# A nanobody against a bacterial glutaredoxin domain-containing protein

The surface covered by this nanobody combined a helix bearing acidic and aromatic side chains, the neighbouring strands, and a glutamate-rich loop. It belonged to our target, a bacterial glutaredoxin domain-containing protein. All structures and binding effects here were computed, and only experiments could confirm them.

The target sequence: MGIVKIFYKDDCPMCPMAKQLKDHLREKNVAVDDFNVGTTEGLAEATFYRVMALPTILVEDEAENSLGEWRGNVPHIDEVLSAVHSA

The starting nanobody: QVQLVESGGALVQPGGSLRLSCAASGFTSGIASMRWYRQAPGKEREWVAGIKLASGITSYEDSVEGRFTISRDDARNTVYLQMNSLKPEDTAVYYCAAVKYESGRLRHDYWGQGTQVTVSS

This is the structural model for those sequences.
Amino acid sequence: MGIVKIFYKDDCPMCPMAKQLKDHLREKNVAVDDFNVGTTEGLAEATFYRVMALPTILVEDEAENSLGEWRGNVPHIDEVLSAVHSA
Amino acid sequence: QVQLVESGGALVQPGGSLRLSCAASGFTSGIASMRWYRQAPGKEREWVAGIKLASGITSYEDSVEGRFTISRDDARNTVYLQMNSLKPEDTAVYYCAAVKYESGRLRHDYWGQGTQVTVSS
Repeated sequence: MGIVKIFYKDDCPMCPMAKQLKDHLREKNVAVDDFNVGTTEGLAEATFYRVMALPTILVEDEAENSLGEWRGNVPHIDEVLSAVHSA
Repeated sequence: QVQLVESGGALVQPGGSLRLSCAASGFTSGIASMRWYRQAPGKEREWVAGIKLASGITSYEDSVEGRFTISRDDARNTVYLQMNSLKPEDTAVYYCAAVKYESGRLRHDYWGQGTQVTVSS
């Protein structure tokens, strides 16, 4: 079962769409962790994944193997759900 | 609970080497990765190196690649950071962190208390 990570910051023009995606995923009981890269913890996580564009959405399994990624864009929820269920 | 304890921080001359250790204890099943971060005075905490425990894949921040090596001792739930060719800009508190899968989530809130590395002539 995949786990979703969403990287964002305040005043990011495309990040409201990522927030909508987050809310819809949580309504479907998908685990979503979000990371504000303007914070110490969020930036630390972003550097681990070499996040260079916002928003960034990653899907990983329980061992942090990648199941999908979208950097600098927000995918349709069906693409994310497909990655979440691919594990 | 997982407890993380760092050790090995010291004062060292430029060009020198140190080996940091991070021992994990308590409920350690489900740890997906262990990572080293550092925080220099007046700067943000930054990621340094990481190892994914299932695959053994390691990764490094650009400024330390080639000088630092992360490794693990499977038998002791311990990871190491071998730091070679140390420079004054490596001076920081070094933190060990763990990402643990539990209850259907990856938890990112397991940190050690840090160990001080000072590189100065």

We numbered residues sequentially along each chain, without an antibody scheme. Each variant was built on, and compared with, the best design so far, called the reference.

## R35F+Y101F

This variant's affinity for the target was estimated to be far lower than that of the reference, our starting nanobody. In CDR1, Arg35 had formed salt bridges with target Glu45 and Glu64 and packed against Phe48, though near the like-charged Lys5. In CDR3, Tyr101 had rested on target Ile3 and Glu62. The variant could not be placed reliably, leaving the cause open.

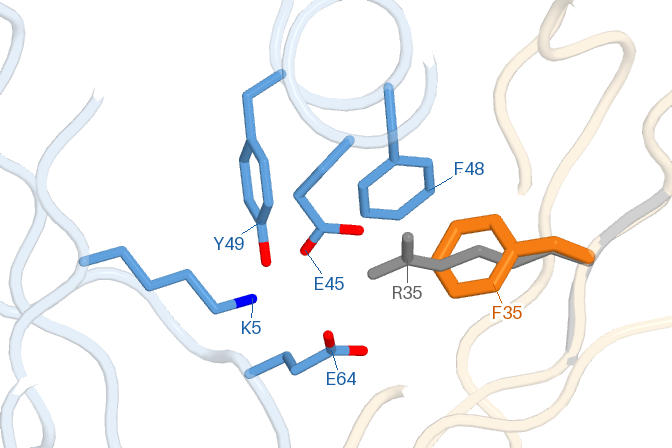
R35F overlaid on the reference pose, with the old side chain gray, the new one orange, and target Lys5, Glu45, Phe48 and Glu64 blue. Throughout, dashed lines are the polar contacts of just the one model drawn; the discussion ignores those that don't recur across predictions.

## R35D+R105D

Carrying R35D+R105D, the nanobody was predicted to be a weaker binder than the reference. Its Arg105 had only grazed target Asp33, and no dependable pose emerged for the variant. Two new carboxylates may have been unwelcome near so acidic a surface.

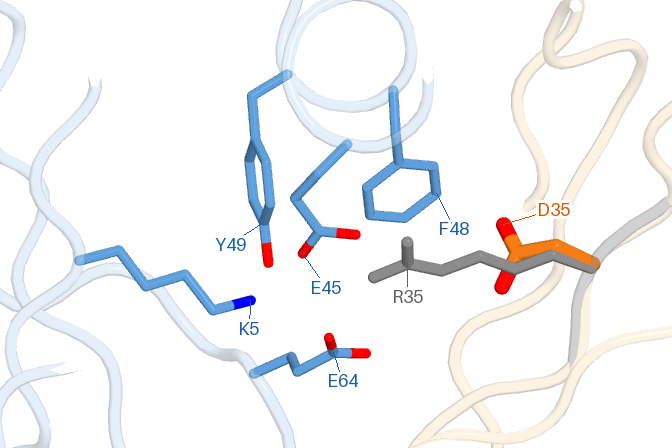
R35D overlaid on the reference pose, near target Lys5, Glu45, Phe48 and Glu64.

## Y101F+R105H

With Y101F+R105H, the modelled complex appeared about as stable as the reference. Phe101 kept the packing against target Ile3 and Glu62, while His105 settled against target Ala31. In this pose, the tyrosine hydroxyl seemed dispensable.

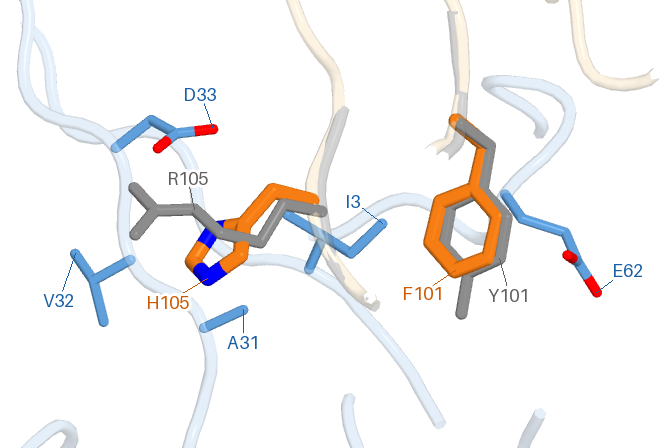
Y101F+R105H beside target Ile3, Ala31, Asp33 and Glu62.

## Y101L+L106D

The estimated affinity of Y101L+L106D was close to that of the reference. Leu101 retained only target Glu62, and Asp106 gave up the leucine's contacts with target Ile3 and Glu64. Elsewhere, binder Arg107 gained a salt bridge to target Glu45, which may have offset the lost packing.

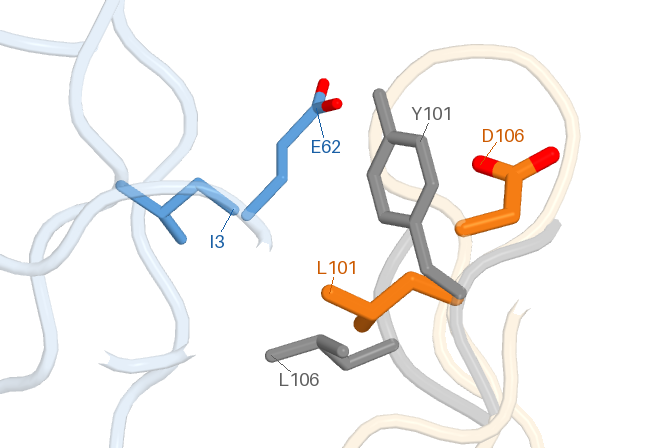
Y101L+L106D near target Ile3 and Glu62, with the reference overlaid on the new pose.

## K100G+L106Y

Carrying K100G+L106Y, the nanobody was expected to bind much like the reference. Binder position 100 made no lasting contact either way. Tyr106 kept the leucine's partners, also reached target Lys5 and Glu62, and hydrogen-bonded to the target backbone at Asp61. The broader contact brought no evident gain.

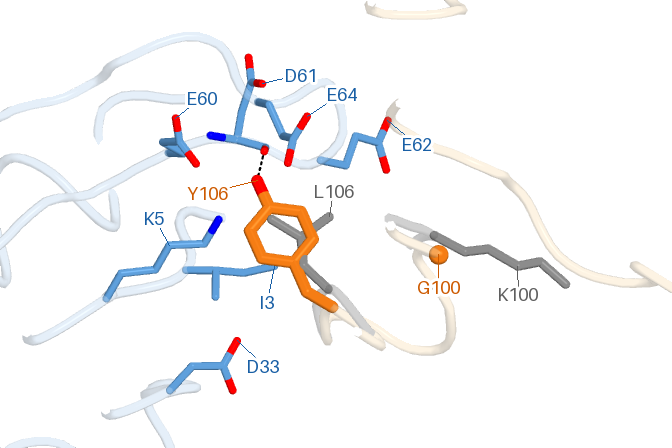
K100G+L106Y with target Ile3, Lys5, Asp61, Glu62 and Glu64.

## A32H+L106E

The computed complex carrying A32H+L106E appeared about as stable as the reference. Ala32 had touched target Ala63 and Glu64; His32 kept only the latter, and Glu106 made no stable contact. The pose shifted, and binder Arg45 gained a salt bridge to target Glu41 while Arg35 lost its bridge to target Glu64, possibly an even trade.

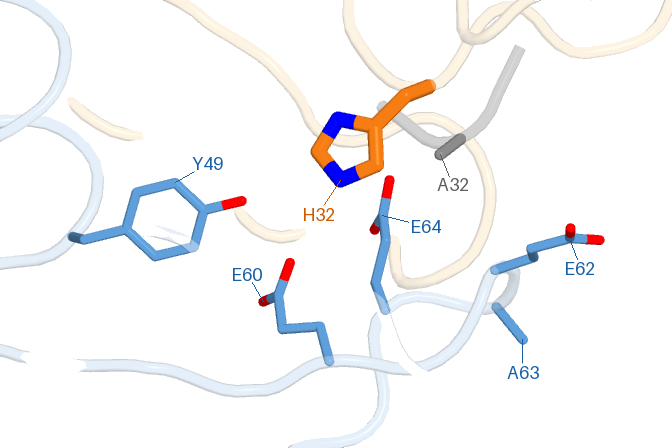
A32H beside target Tyr49, Ala63 and Glu64.

## R105T+L106W

The R105T+L106W variant's affinity was estimated to be near that of the reference, which remained the starting nanobody. Thr105 did not engage the target, while Trp106 spread across target Ile3, Asp61, Glu62 and Glu64. As with tyrosine, a larger side chain covered more surface without apparent benefit.

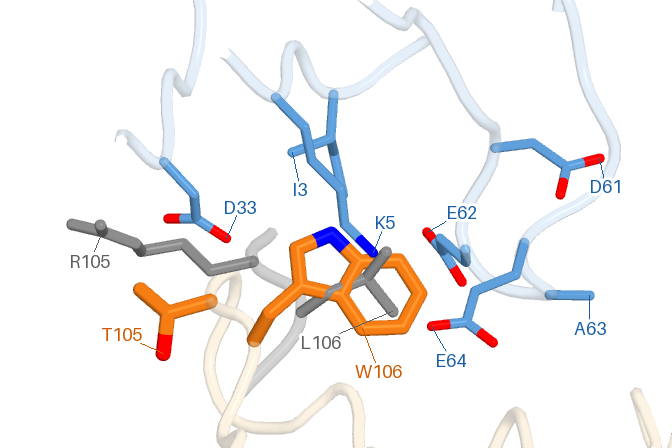
R105T+L106W with target Ile3, Asp33, Asp61, Glu62 and Glu64.

## R35G+R105G

Carrying R35G+R105G, the nanobody was predicted to be a far stronger binder, and it became the reference. Gly35 lost all the arginine's contacts, including both salt bridges and the unfavourable approach to target Lys5. Gly105 merely brushed the target. The pose shifted: binder Arg45 paired with target Glu41, binder Lys52 and Ser59 packed against target Tyr49 and Phe48 respectively, and binder Leu106 lost its packing.

Removing bulky, charged side chains may have let the rest of the nanobody seat better, although neither mutation was tested alone.

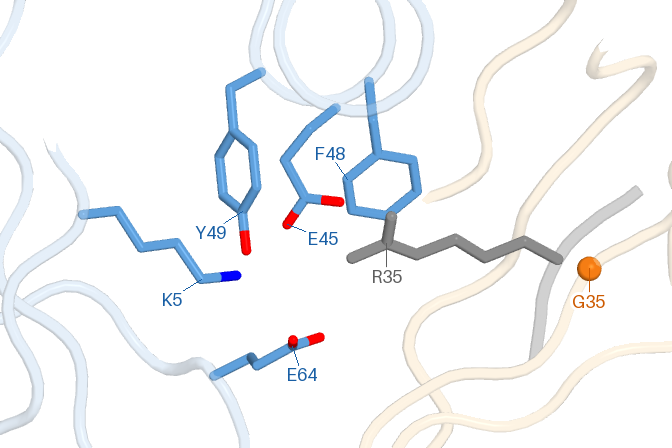
R35G with target Lys5, Glu45, Phe48, Tyr49 and Glu64.

## S33T+I57V

With S33T+I57V, the modelled complex appeared far less stable than the new reference. Ser33 had hydrogen-bonded to target Glu64, whereas Thr33 leaned on target Phe48, which binder position 57 only skimmed before and after. Binder Lys52 lost its bonds to target Glu60 and the Glu64 backbone, pairing instead with the Glu45 and Glu64 side chains near the target's Lys5. That rearrangement may have been the cost of two seemingly mild mutations.

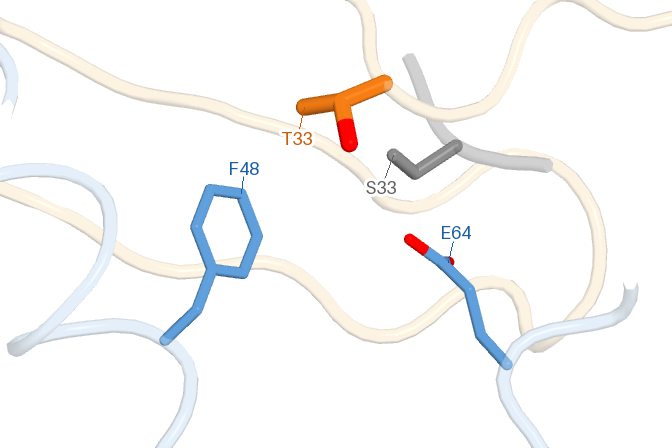
S33T with target Phe48 and Glu64.

## Y101S+G105F

The affinity of Y101S+G105F was estimated to be far below that of the reference. By now Tyr101 packed against target Ile3, Glu62 and Glu64 and hydrogen-bonded to Lys5 and Glu64; serine kept none of this. Phe105 found target Val30 and Ala31, but the pose moved and binder Lys52 again lost target Glu60. The new packing apparently could not cover these losses.

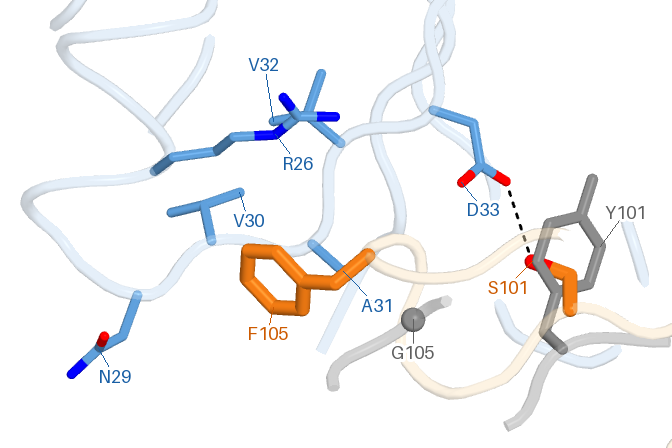
Y101S+G105F near target Val30, Ala31 and Asp33, with the reference overlaid on the new pose.

## S33A+H108R

Carrying S33A+H108R, the predicted complex appeared more stable than the reference, and both mutations were carried forward alongside the two glycines. Ala33 gave up the serine's hydrogen bond to target Glu64, and neither histidine nor arginine at 108 held a lasting contact. Binder Lys52 gained a hydrogen bond to target Tyr49, which may have helped; the mutated residues' own contacts did not explain the gain.

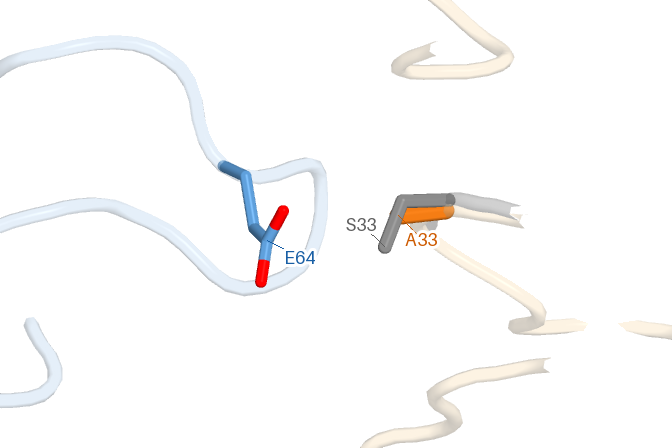
S33A beside target Glu64.

## G50V+Y101L

This variant's affinity was estimated to be far lower than that of the updated reference. In CDR2, Gly50 had lightly touched target Phe48, while Tyr101 had supplied packing and a hydrogen bond to target Glu64. No reliable pose was found. Valine may have crowded the helix, and leucine could not have made that hydrogen bond.

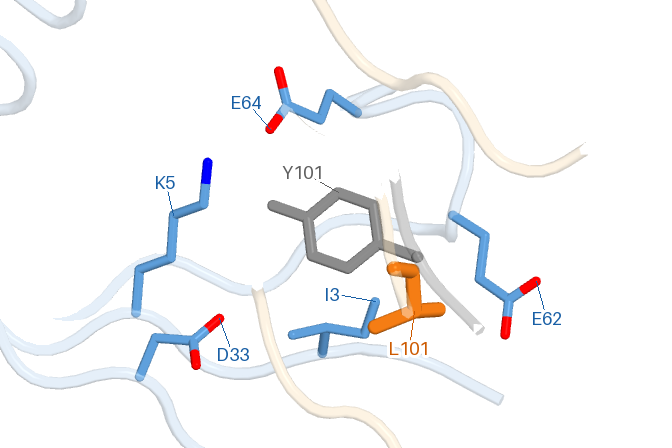
Y101L overlaid on the reference pose, near target Ile3, Glu62 and Glu64.

## S55G+R108H

Carrying S55G+R108H, the nanobody was expected to bind far more weakly than the reference. Ser55 had scarcely reached target Asn65, and Arg108, now returned to histidine, had no regular partner on the target. These sparse contacts did not account for the drop, and the variant's placement was uncertain.

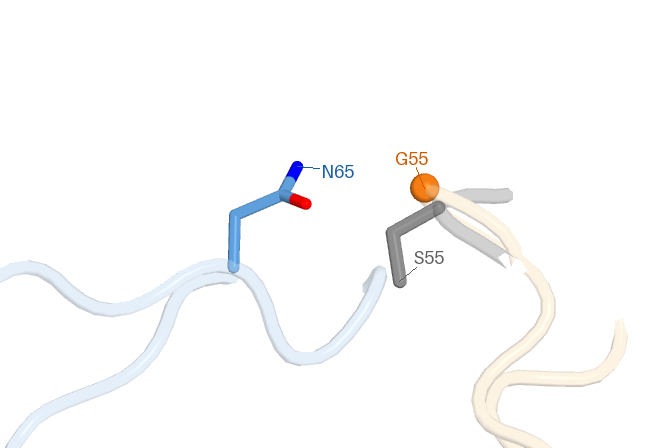
S55G overlaid on the reference pose, beside target Asn65.

## A54Y+R107H

With A54Y+R107H, the computed complex appeared far less stable than the reference. Ala54 had just grazed target Ala63, but Arg107 had lain against target Asp33 and Phe35 and formed a salt bridge with Glu45. Shorter and mostly neutral, histidine would probably have lost that bridge, though there was no trustworthy pose to inspect.

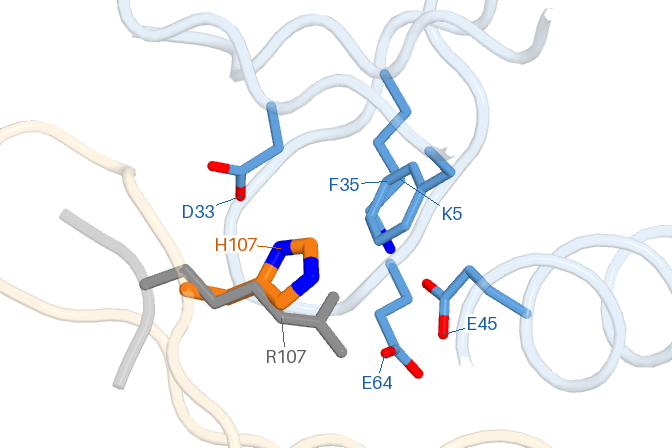
R107H with target Lys5, Asp33, Phe35 and Glu45.

## G105W+R107Y

The estimated affinity of G105W+R107Y was far lower than the reference's. Tyrosine removed the charge that had paired with target Glu45, while tryptophan added bulk where glycine had skimmed target Ile3, Ala31 and Glu62. Either could have hurt, and the new contacts remained unresolved.

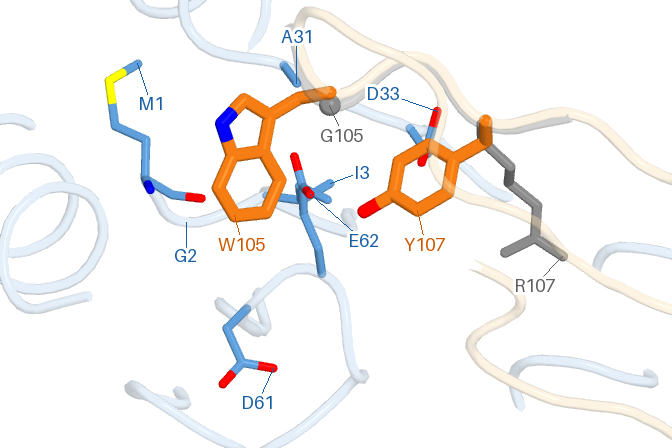
G105W+R107Y overlaid on the reference pose, near target Ile3, Ala31, Asp33 and Glu62.

## G50M+R107K

Carrying G50M+R107K, the nanobody was predicted to be a much weaker binder than the reference. No convincing pose emerged. Lysine kept the charge but lacked arginine's reach and flat guanidinium group, so it may have fitted target Phe35 and Glu45 poorly. Equally, methionine may have found no room beside target Phe48.

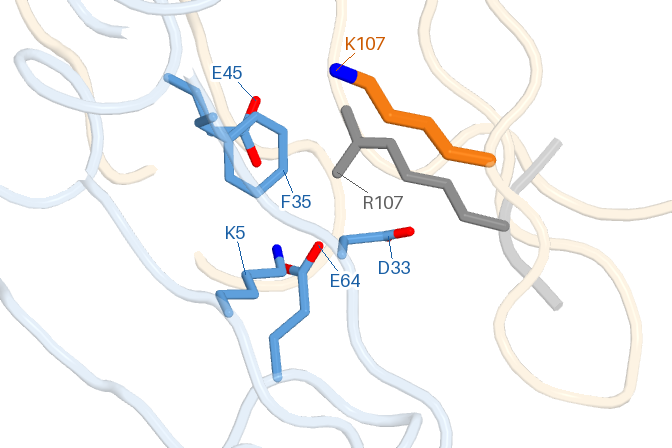
R107K with target Lys5, Asp33, Phe35 and Glu45.

## A32Y+S59M

With A32Y+S59M, the modelled complex appeared far less stable than the reference. Ala32 had sat against target Ala63 and Glu64, and Ser59 against target Phe48. Larger side chains may have overfilled these spots, but the variant could not be positioned with confidence.

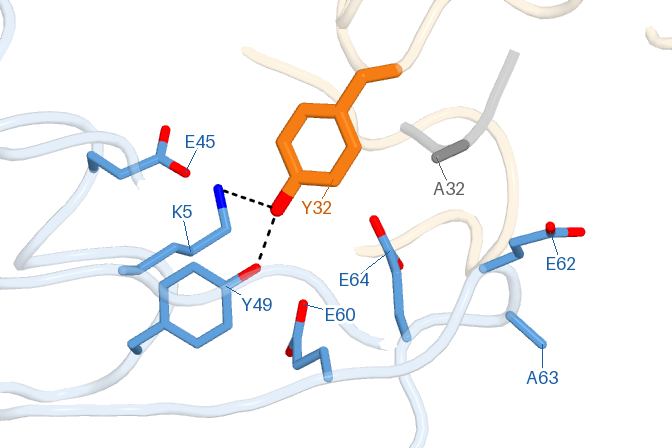
A32Y with target Tyr49, Glu62, Ala63 and Glu64.

## S33A+R35G+R105G+H108R

The best design overall carried these four mutations and was predicted to bind far more strongly than the starting nanobody, through a confidently modelled interface.

Its sequence: QVQLVESGGALVQPGGSLRLSCAASGFTSGIAAMGWYRQAPGKEREWVAGIKLASGITSYEDSVEGRFTISRDDARNTVYLQMNSLKPEDTAVYYCAAVKYESGGLRRDYWGQGTQVTVSS

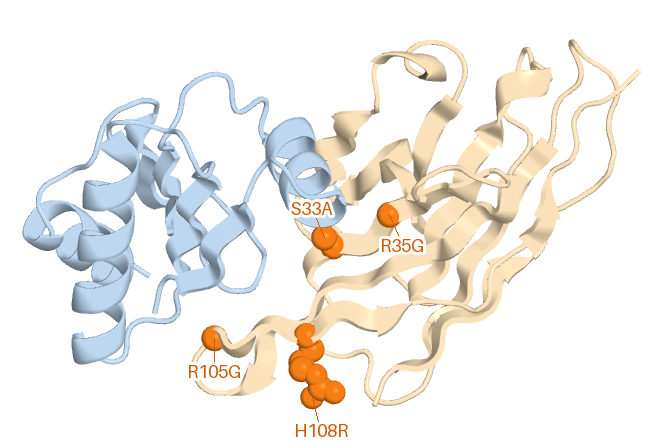
The final complex, with the target pale blue, the binder pale orange, and side chains that differ from the start as orange spheres.

So what did this target want? Along its helix, the predictions favoured aromatic packing flanked by complementary charges. Binder Tyr37 and Trp47 together covered target Ala44, Thr47 and Phe48. On one side, binder Arg45 paired with target Glu41; on the other, binder Asp62 and Glu65 paired with target Arg50.

In the CDRs, they favoured two long cations and an aromatic hydrogen-bond donor. Lys52 linked target Tyr49, Glu60 and the Glu64 backbone, Arg107 lay on target Phe35 and reached Glu45, and Tyr101 spanned target Ile3 and the acidic loop. Around these, the favoured design had small residues at binder positions 32, 33, 35, 50, 59 and 105, as well as an arginine at 108 whose role was unexplained.

In the final pose, the predictions argued against adding bulk at 32, 33, 50, 59 or 105 and against replacing Tyr101 or Arg107, while larger rings at 106 had earlier brought nothing. Because every mutation came paired, these single-position lessons remained inferences. Overall, the predictions favoured a binder with a few well-placed long side chains and small neighbours that left them room.